# Side-chain swaps in a nanobody against a phage-related protein

The target was a phage-related protein from Actinomycetota, or possibly one domain of it.

Target sequence: MRGNEKPIRWVGSALDDLRDLPGDAQTDLGYQLDRVQQGLDPDDWKAMKEVGAGCREIRVRTPDGAFRTFYVARFGEVVYVLHCFQKKTQKTSKSDIDLGRRRYKAADAHAKEK

Starting nanobody, numbered sequentially along the chain: EVQLVESGGGLVQPGGSLRLSCAASGFNFIIFGMSWVRQAPGKGLEWVATIRAYRDPTDYVDSVKGRFTISRDNAKKSLYLQMNSLRAEDTAVYYCAAGAFGFVVGTTEFDYRGQGTLVTVSS

The two are predicted to dock like this:
Amino acid sequence: MRGNEKPIRWVGSALDDLRDLPGDAQTDLGYQLDRVQQGLDPDDWKAMKEVGAGCREIRVRTPDGAFRTFYVARFGEVVYVLHCFQKKTQKTSKSDIDLGRRRYKAADAHAKEK
Amino acid sequence: EVQLVESGGGLVQPGGSLRLSCAASGFNFIIFGMSWVRQAPGKGLEWVATIRAYRDPTDYVDSVKGRFTISRDNAKKSLYLQMNSLRAEDTAVYYCAAGAFGFVVGTTEFDYRGQGTLVTVSS
Repeated sequence: MRGNEKPIRWVGSALDDLRDLPGDAQTDLGYQLDRVQQGLDPDDWKAMKEVGAGCREIRVRTPDGAFRTFYVARFGEVVYVLHCFQKKTQKTSKSDIDLGRRRYKAADAHAKEK
Repeated sequence: EVQLVESGGGLVQPGGSLRLSCAASGFNFIIFGMSWVRQAPGKGLEWVATIRAYRDPTDYVDSVKGRFTISRDNAKKSLYLQMNSLRAEDTAVYYCAAGAFGFVVGTTEFDYRGQGTLVTVSS
């Protein structure tokens, strides 16, 4: 159903996080976020309960490496993008998880004010 | 640094045409929905038109439908507004604006906005 897409809100500096990635990663993650805006699932994603209930990790790979986006869309009519980063090891770093958690709380608070 | 630089404004008679351009730099143009917004003298911002990042749906405020055409060239990182059948009411400063997937029809809330180009429609 076209035309009823959810807006994105970039929590904190999450847009800057995306812009810091290589151009191909930005384009590929952006394509997946466009799918999420249409109410579709990303092509490859994982539940991220350690960030918060309903948080998902979009998963993309380019020649430069593995890239991830934390987002949550269950708070209402908005897709909250929490963090975009390169996954440099098999485990997501503690700093990326902690940032995700802080921004998850901010998104939850924002959604409750509406 | 993000820059959006508008050009192509000027003085034109009613019924005339102008083509506005916006040159973008400092960000991945492909991932942004692009809009034109305008501000008439002494008034607030009014959304004019939007073109989406990954698909070509365009949307226009009712008062310009059939007269204005928004387009983009991703290779040149450029946004355009072809304005035909101009009216005095179209007189405004026109701003190029960008939102990373934040497209909402009619919004004037954007991540980036240029400094504008003046369009004056007068006899």

All structures and binding outcomes described here were computed rather than measured.

## CDR3 and the neighbouring loops

Round 1 combined F101A and F103G in the binder's CDR3. Phe101 had rested against target Ile8, Trp10 and Gly30, with a backbone hydrogen bond to Gln37, while Phe103 had no stable contact. Predicted affinity rose above that of the starting design, and the variant became the baseline, the design on which further swaps were made and judged.

Ala101 lay against target Ile8 and Leu33. Elsewhere, binder Val105 gained contact with target Arg2, and binder Ala100 lost contact with target Leu15. Removing bulk may have eased the loop's fit, although neither swap could be credited alone.

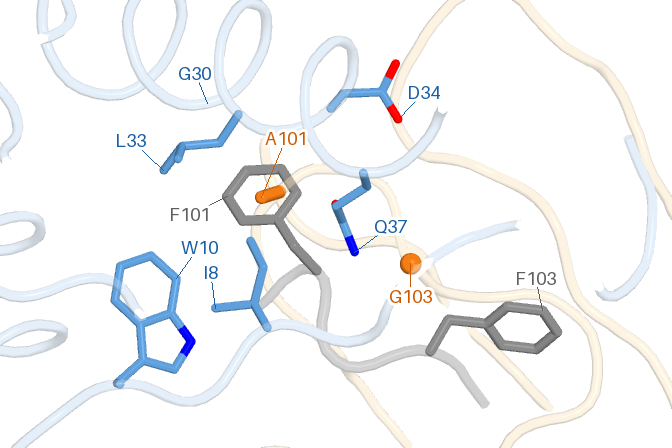
F101A and F103G near target Ile8, Trp10, Leu33 and Gln37, with old side chains gray, new ones orange and target residues blue. Here and below, any dashes link polar atoms that lie close in one sampled model; some don't hold up in repeat predictions, and the text doesn't count them.

Round 2 paired F32N in CDR1 with R55L in CDR2. Phe32 had no lasting target contact, whereas Arg55 formed a salt bridge with target Asp34. For binding, the pair was predicted to be strongly detrimental, and the baseline stood. The variant could not be placed reliably on the target. Leucine's lack of charge was one plausible cause, and disturbed packing within the nanobody at position 32 was another.

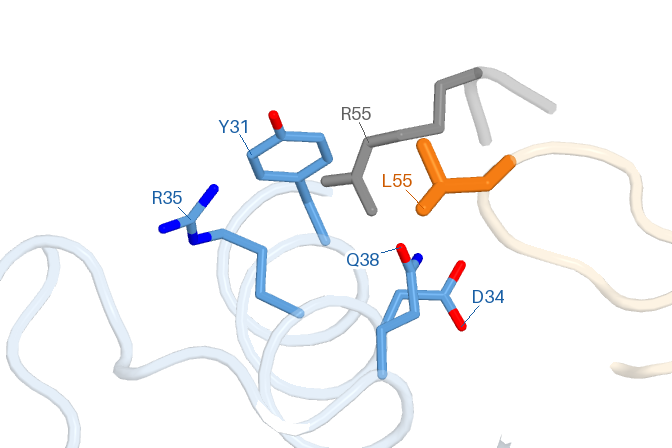
R55L beside target Tyr31, Asp34, Arg35 and Gln38.

Round 3 made two CDR1 swaps, F27Y and F32L. Phe27 had only grazed target Arg19, and Phe32 had no regular partner on the target. Affinity was estimated to be far lower than that of the baseline, and no dependable complex emerged. The old contacts did not explain so large a loss, though either phenylalanine might have supported the loop from within.

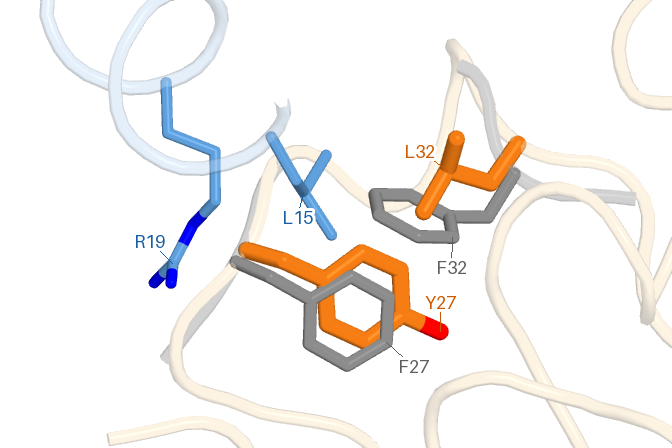
F27Y and F32L laid onto the earlier design's pose, near target Leu15 and Arg19.

## The patch around target Ile8 and Gly30

Round 4 tested A101Y, replacing the methyl group that touched target Ile8 and Leu33. With this swap on the binder, computed affinity decreased sharply relative to the baseline, so alanine stayed. No trustworthy binding geometry was obtained. Tyrosine was probably too large for the site, and its hydroxyl may have been costly to bury among nonpolar groups.

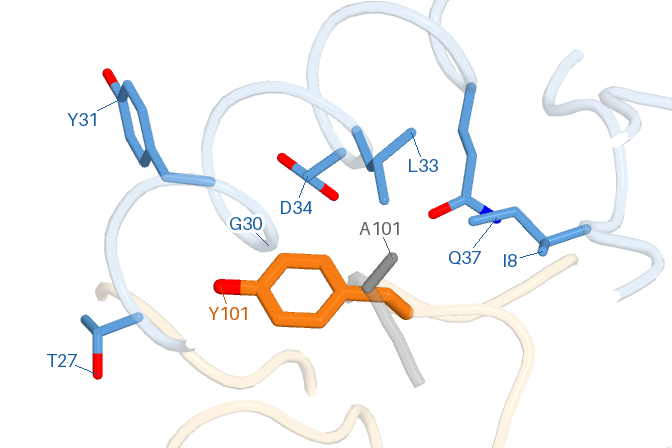
A101Y superimposed on the earlier design's pose, among target Ile8, Gly30, Leu33 and Asp34.

Round 5 tested A101V, again starting from the alanine against target Ile8 and Leu33. Modelled engagement of the target intensified greatly, and this variant became the baseline. Val101 nestled against target Ile8, Trp10 and Gly30. Its two additional carbons apparently filled hydrophobic space that alanine had left empty, without demanding the room of an aromatic ring.

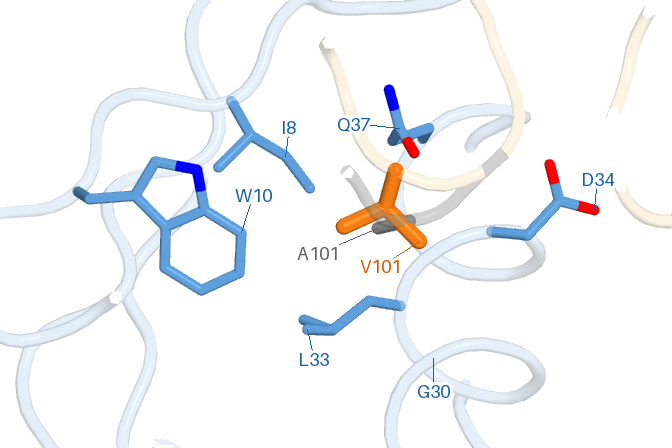
A101V among target Ile8, Trp10, Gly30 and Leu33.

Round 6 combined N28T and Y54T. Binder Asn28 had touched and hydrogen-bonded to target Gln26. Binder Tyr54 had lain across target Gly30, Tyr31 and Asp34, hydrogen-bonding to the backbone of Thr27 and Tyr31. The predicted verdict was greatly reduced binding, and neither swap was kept.

The variant's position on the target was uncertain. Glycine leaves an open spot on a helix where a ring can lie close to the backbone, and threonine at 54 probably could not cover it. The change at 28 may also have contributed.

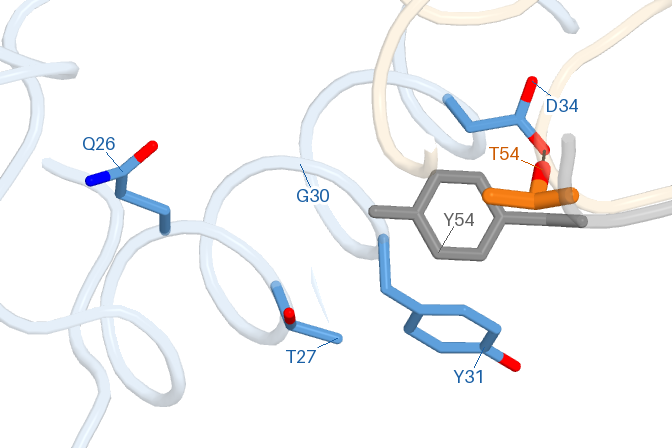
Y54T beside target Thr27, Gly30, Tyr31 and Asp34.

Round 7 introduced V101F where valine had contacted target Ile8, Trp10 and Gly30. Predicted affinity sank far below the baseline, and valine was retained. Phe101 touched the same three residues as well as target Leu18 and Leu33. However, binder Asp111 lost its hydrogen bond to target Trp10, and binder Asn28 switched its hydrogen bond from target Gln26 to Thr27. The ring seemed to fit only by disturbing the surrounding interface, so wider contact did not mean a better fit.

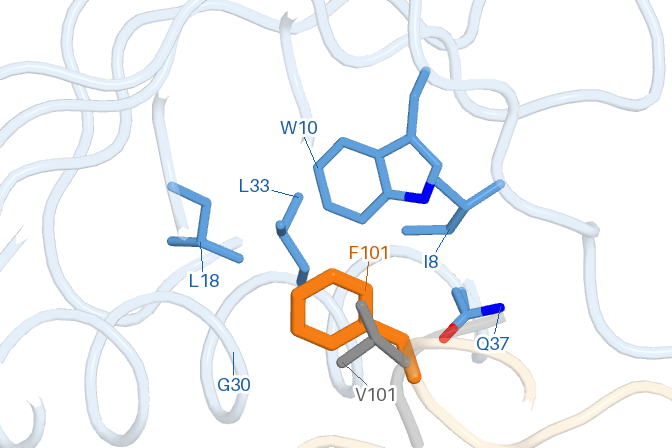
V101F among target Ile8, Trp10, Leu18, Gly30 and Leu33.

## Polar contacts and their neighbours

Round 8 brought together I30H and D111M. Binder Ile30 had brushed target Thr27, while Asp111 hydrogen-bonded to target Trp10 and leaned on Leu15. As far as binding went, the pair was computed to be highly detrimental, and it was dropped. New contacts could not be assigned. Methionine is a poor substitute for a carboxylate as a hydrogen-bond acceptor, which offered one explanation, but the histidine's share was unknown.

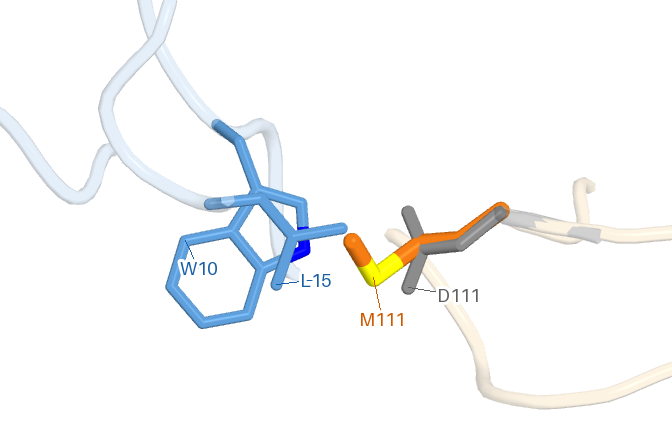
D111M placed on the earlier design's pose, next to target Trp10 and Leu15.

Round 9 altered CDR2 with R52N and Y54L. Arg52 had formed a salt bridge with target Glu5, and Tyr54 had covered the target helix around Gly30. Estimated affinity was much lower than the baseline's, with no convincing arrangement of the two proteins. Asparagine lacks arginine's charge and reach, and leucine has no hydroxyl to offer the helix backbone, so either loss could have been responsible.

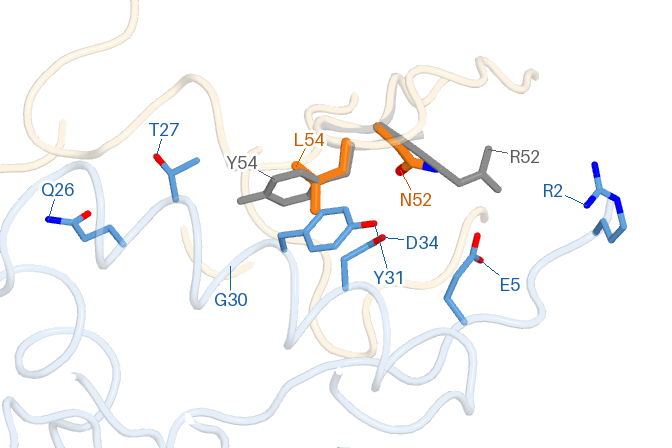
R52N and Y54L overlaid on the earlier design's pose, near target Glu5, Gly30, Tyr31 and Asp34.

Round 10 paired R55K with Y112N. In this baseline, binder Arg55 bridged target Glu5 and Asp34 and rested on Gln38, while Tyr112 lightly touched target Leu15 and Arg19. With both swaps, predicted affinity decreased steeply relative to the baseline, and the binding mode was unresolved. Lysine kept the charge but may have been less able than arginine's broad guanidinium group to span two carboxylates. Losing the ring at 112 could also have mattered.

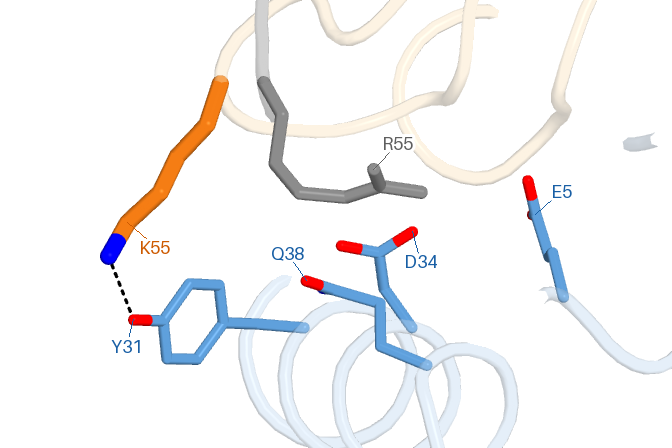
R55K near target Glu5, Asp34 and Gln38.

Round 11 combined R52S and V105K. Binder Arg52 had paired with target Glu5, and Val105 had skimmed target Arg2, Gly3 and Glu5. Modelled engagement waned severely, leaving the baseline in place. Without a reliable complex, the explanation remained tentative: serine could not form the salt bridge, and lysine may have brought a positive charge too near target Arg2.

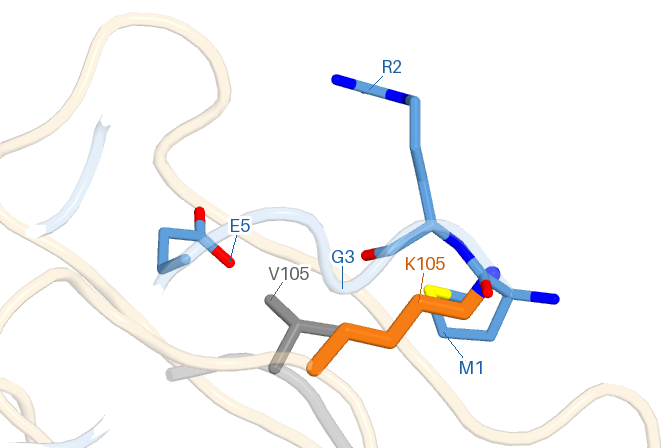
V105K laid onto the earlier design's pose, beside target Met1, Arg2, Gly3 and Glu5.

Round 12 made the swaps I31N and G103L. Binder Ile31 had pressed against target Thr27, while Gly103 made only glancing contact with target Glu5 and Gln37. The computed verdict was much weaker binding, and both swaps were discarded. The variant had no well-defined placement. Asparagine may have given up useful nonpolar packing, while leucine may have crowded CDR3 or restricted its backbone.

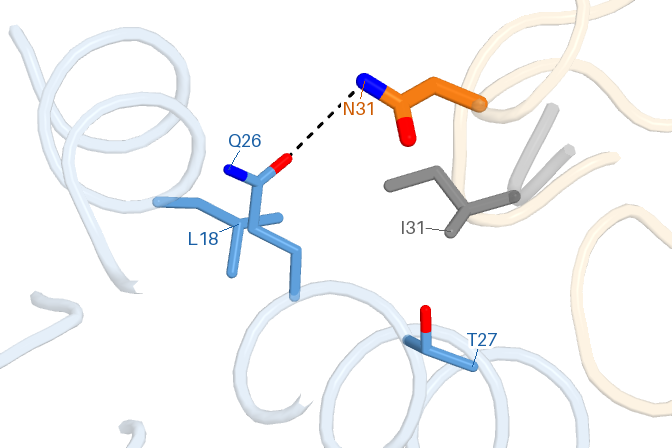
I31N near target Leu18, Gln26 and Thr27.

## Small residues and backbone contacts

Round 13 joined P57K in CDR2 with A100G in CDR3. Pro57 had no persistent target contact, and Ala100 only brushed target Pro7, Ile8 and Gln37. Predicted affinity rose above the baseline, and both swaps were carried forward.

Lys57 likewise found no steady partner, and Gly100 just grazed target Ile8, while binder Asn28 gained a hydrogen bond to target Thr27. Contacts at the swapped positions did not explain the gain. Both changes allow more backbone freedom, so either might have helped the loops settle.

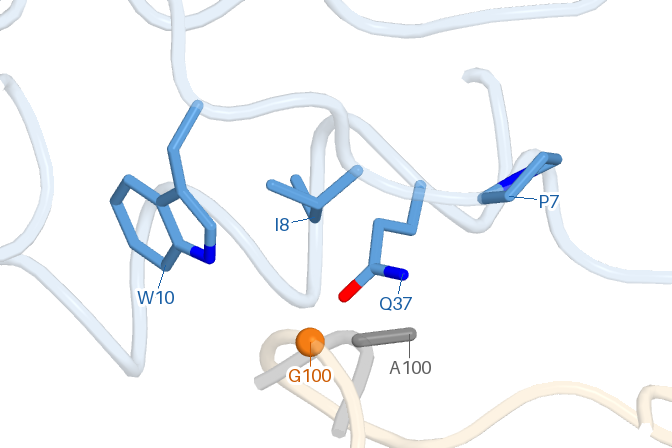
A100G beside target Pro7, Ile8, Trp10 and Gln37.

Round 14 tested G26Q in CDR1, where the glycine backbone hydrogen-bonded to target Arg19. For binding, the swap was predicted to be roughly neutral, and the baseline kept glycine. The new glutamine made the same bond, suggesting that this main-chain contact depended little on the side chain.

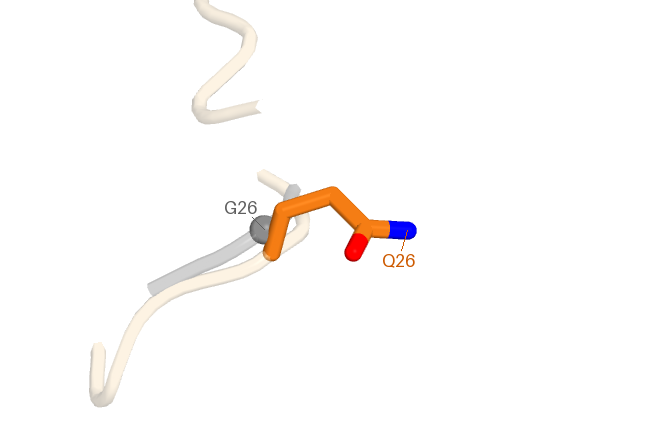
G26Q on the binder, with no target residue close enough to be drawn.

Round 15 combined G102H and Y112P in CDR3. The Gly102 backbone had hydrogen-bonded to target Gln37, and Tyr112 had made light contact with target Leu15 and Arg19. Affinity was estimated to be far below that of the baseline, and no credible docked structure resulted. Histidine may have lacked room so close to the target, or proline may have distorted the base of the loop.

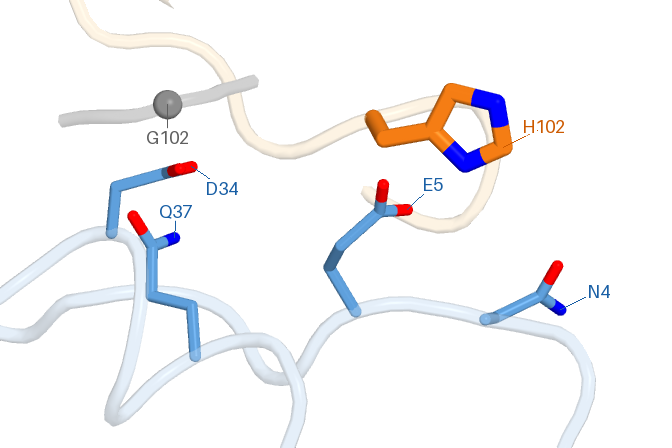
G102H superimposed on the earlier design's pose, near target Asn4, Glu5, Asp34 and Gln37.

## The target's N-terminal loop and nearby residues

Round 16 paired G100V with V104T. Binder Gly100 had scarcely touched target Ile8, whereas Val104 sat against target Pro7. Computed affinity decreased greatly relative to the baseline, and neither swap was adopted.

Val100 now pressed on target Ile8 and Trp10, but Thr104 only grazed Pro7, and binder Asp111 lost its hydrogen bond to Trp10. As in round 7, added bulk near this tryptophan may have displaced a useful polar contact. Threonine's hydroxyl probably also suited the proline ring less well than valine's methyl group had.

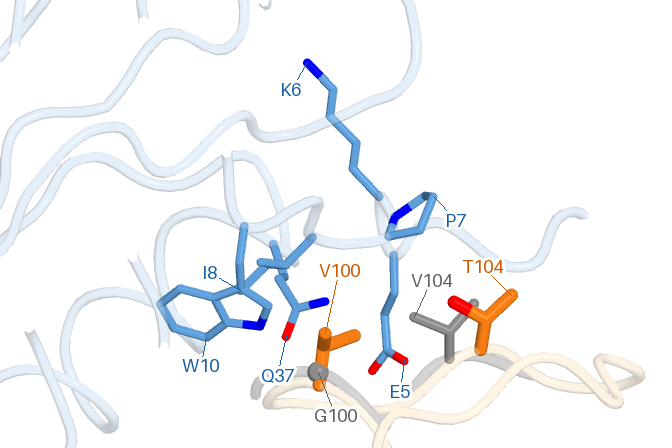
G100V and V104T alongside target Pro7, Ile8 and Trp10.

Round 17 introduced V105S at a binder position that only just reached target Glu5. Predicted engagement of the target waned, so valine remained. Ser105 made faint contact with target Gly3 and Glu5, while binder Arg55 lost its salt bridge to Glu5. The effect seemed indirect, with valine perhaps helping to position the target loop for that charge pair.

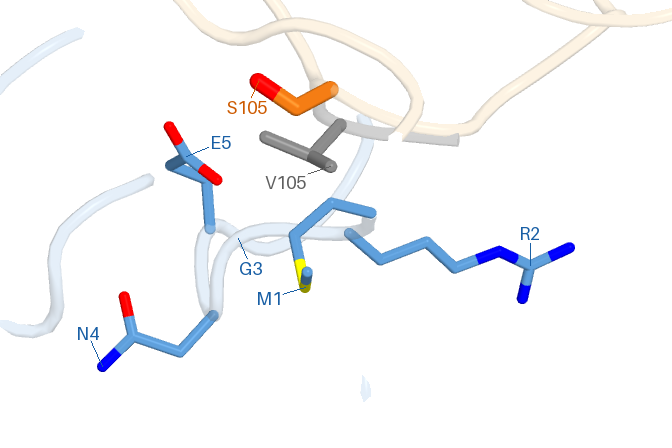
V105S beside target Arg2, Gly3, Asn4 and Glu5.

Round 18 tested R55S alone. Binder Arg55 had formed salt bridges with target Glu5 and Asp34 and lain against Gln38. The predicted verdict was reduced binding, and the baseline was unchanged. Ser55 held no stable contact with the target, presumably because it was too short to reach the acids and had no charge to attract them.

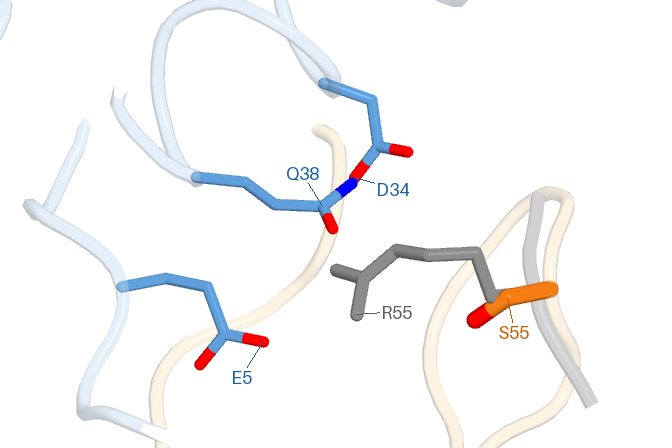
R55S near target Glu5, Asp34 and Gln38.

## The interface as a whole

The best design in the series was the baseline set in round 13. It differed from the start by P57K, A100G, F101V and F103G, and its predicted binding was far better, with a confidently modelled interface.

Final sequence: EVQLVESGGGLVQPGGSLRLSCAASGFNFIIFGMSWVRQAPGKGLEWVATIRAYRDKTDYVDSVKGRFTISRDNAKKSLYLQMNSLRAEDTAVYYCAAGGVGGVVGTTEFDYRGQGTLVTVSS

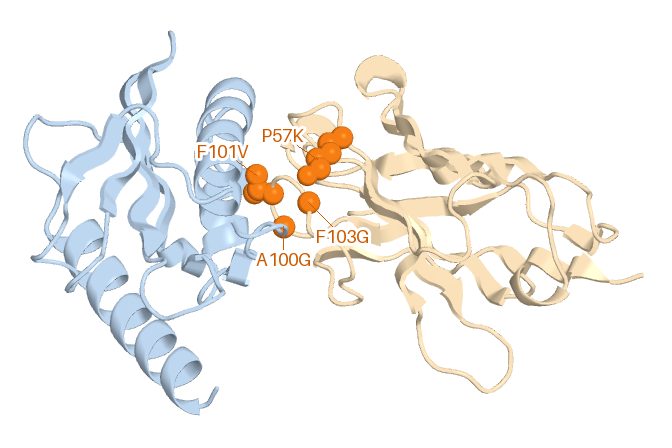
The whole final complex, with the target pale blue, the binder pale orange and side chains that differ from the start shown as orange spheres.

The predictions favored a medium-sized hydrophobic side chain at binder position 101, facing target Ile8, Trp10, Gly30 and Leu33. Valine served best, with alanine apparently too small and aromatic rings too large. Around it they favored glycines at 100, 102 and 103, Val104 against target Pro7, and valine over serine at 105. Of these neighbours, only 105 was tested alone.

Beyond that patch, the predictions favored Arg55 between target Glu5 and Asp34. Paired swaps gave less direct support to binder Arg52 beside target Glu5, Tyr54 across the target helix, Asp111 bonded to target Trp10, and Asn28, Ile30 and Ile31 around target Thr27. Binder position 26 accepted either glycine or glutamine.

The changes to avoid, by these predictions, were adding bulk to CDR3 near target Trp10 beyond Val101 and stripping CDR2 of its arginines or tyrosine. Binder Phe32 and Tyr112 also called for caution, since every pair of swaps that included either fared much worse, although both had little or no target contact at the time.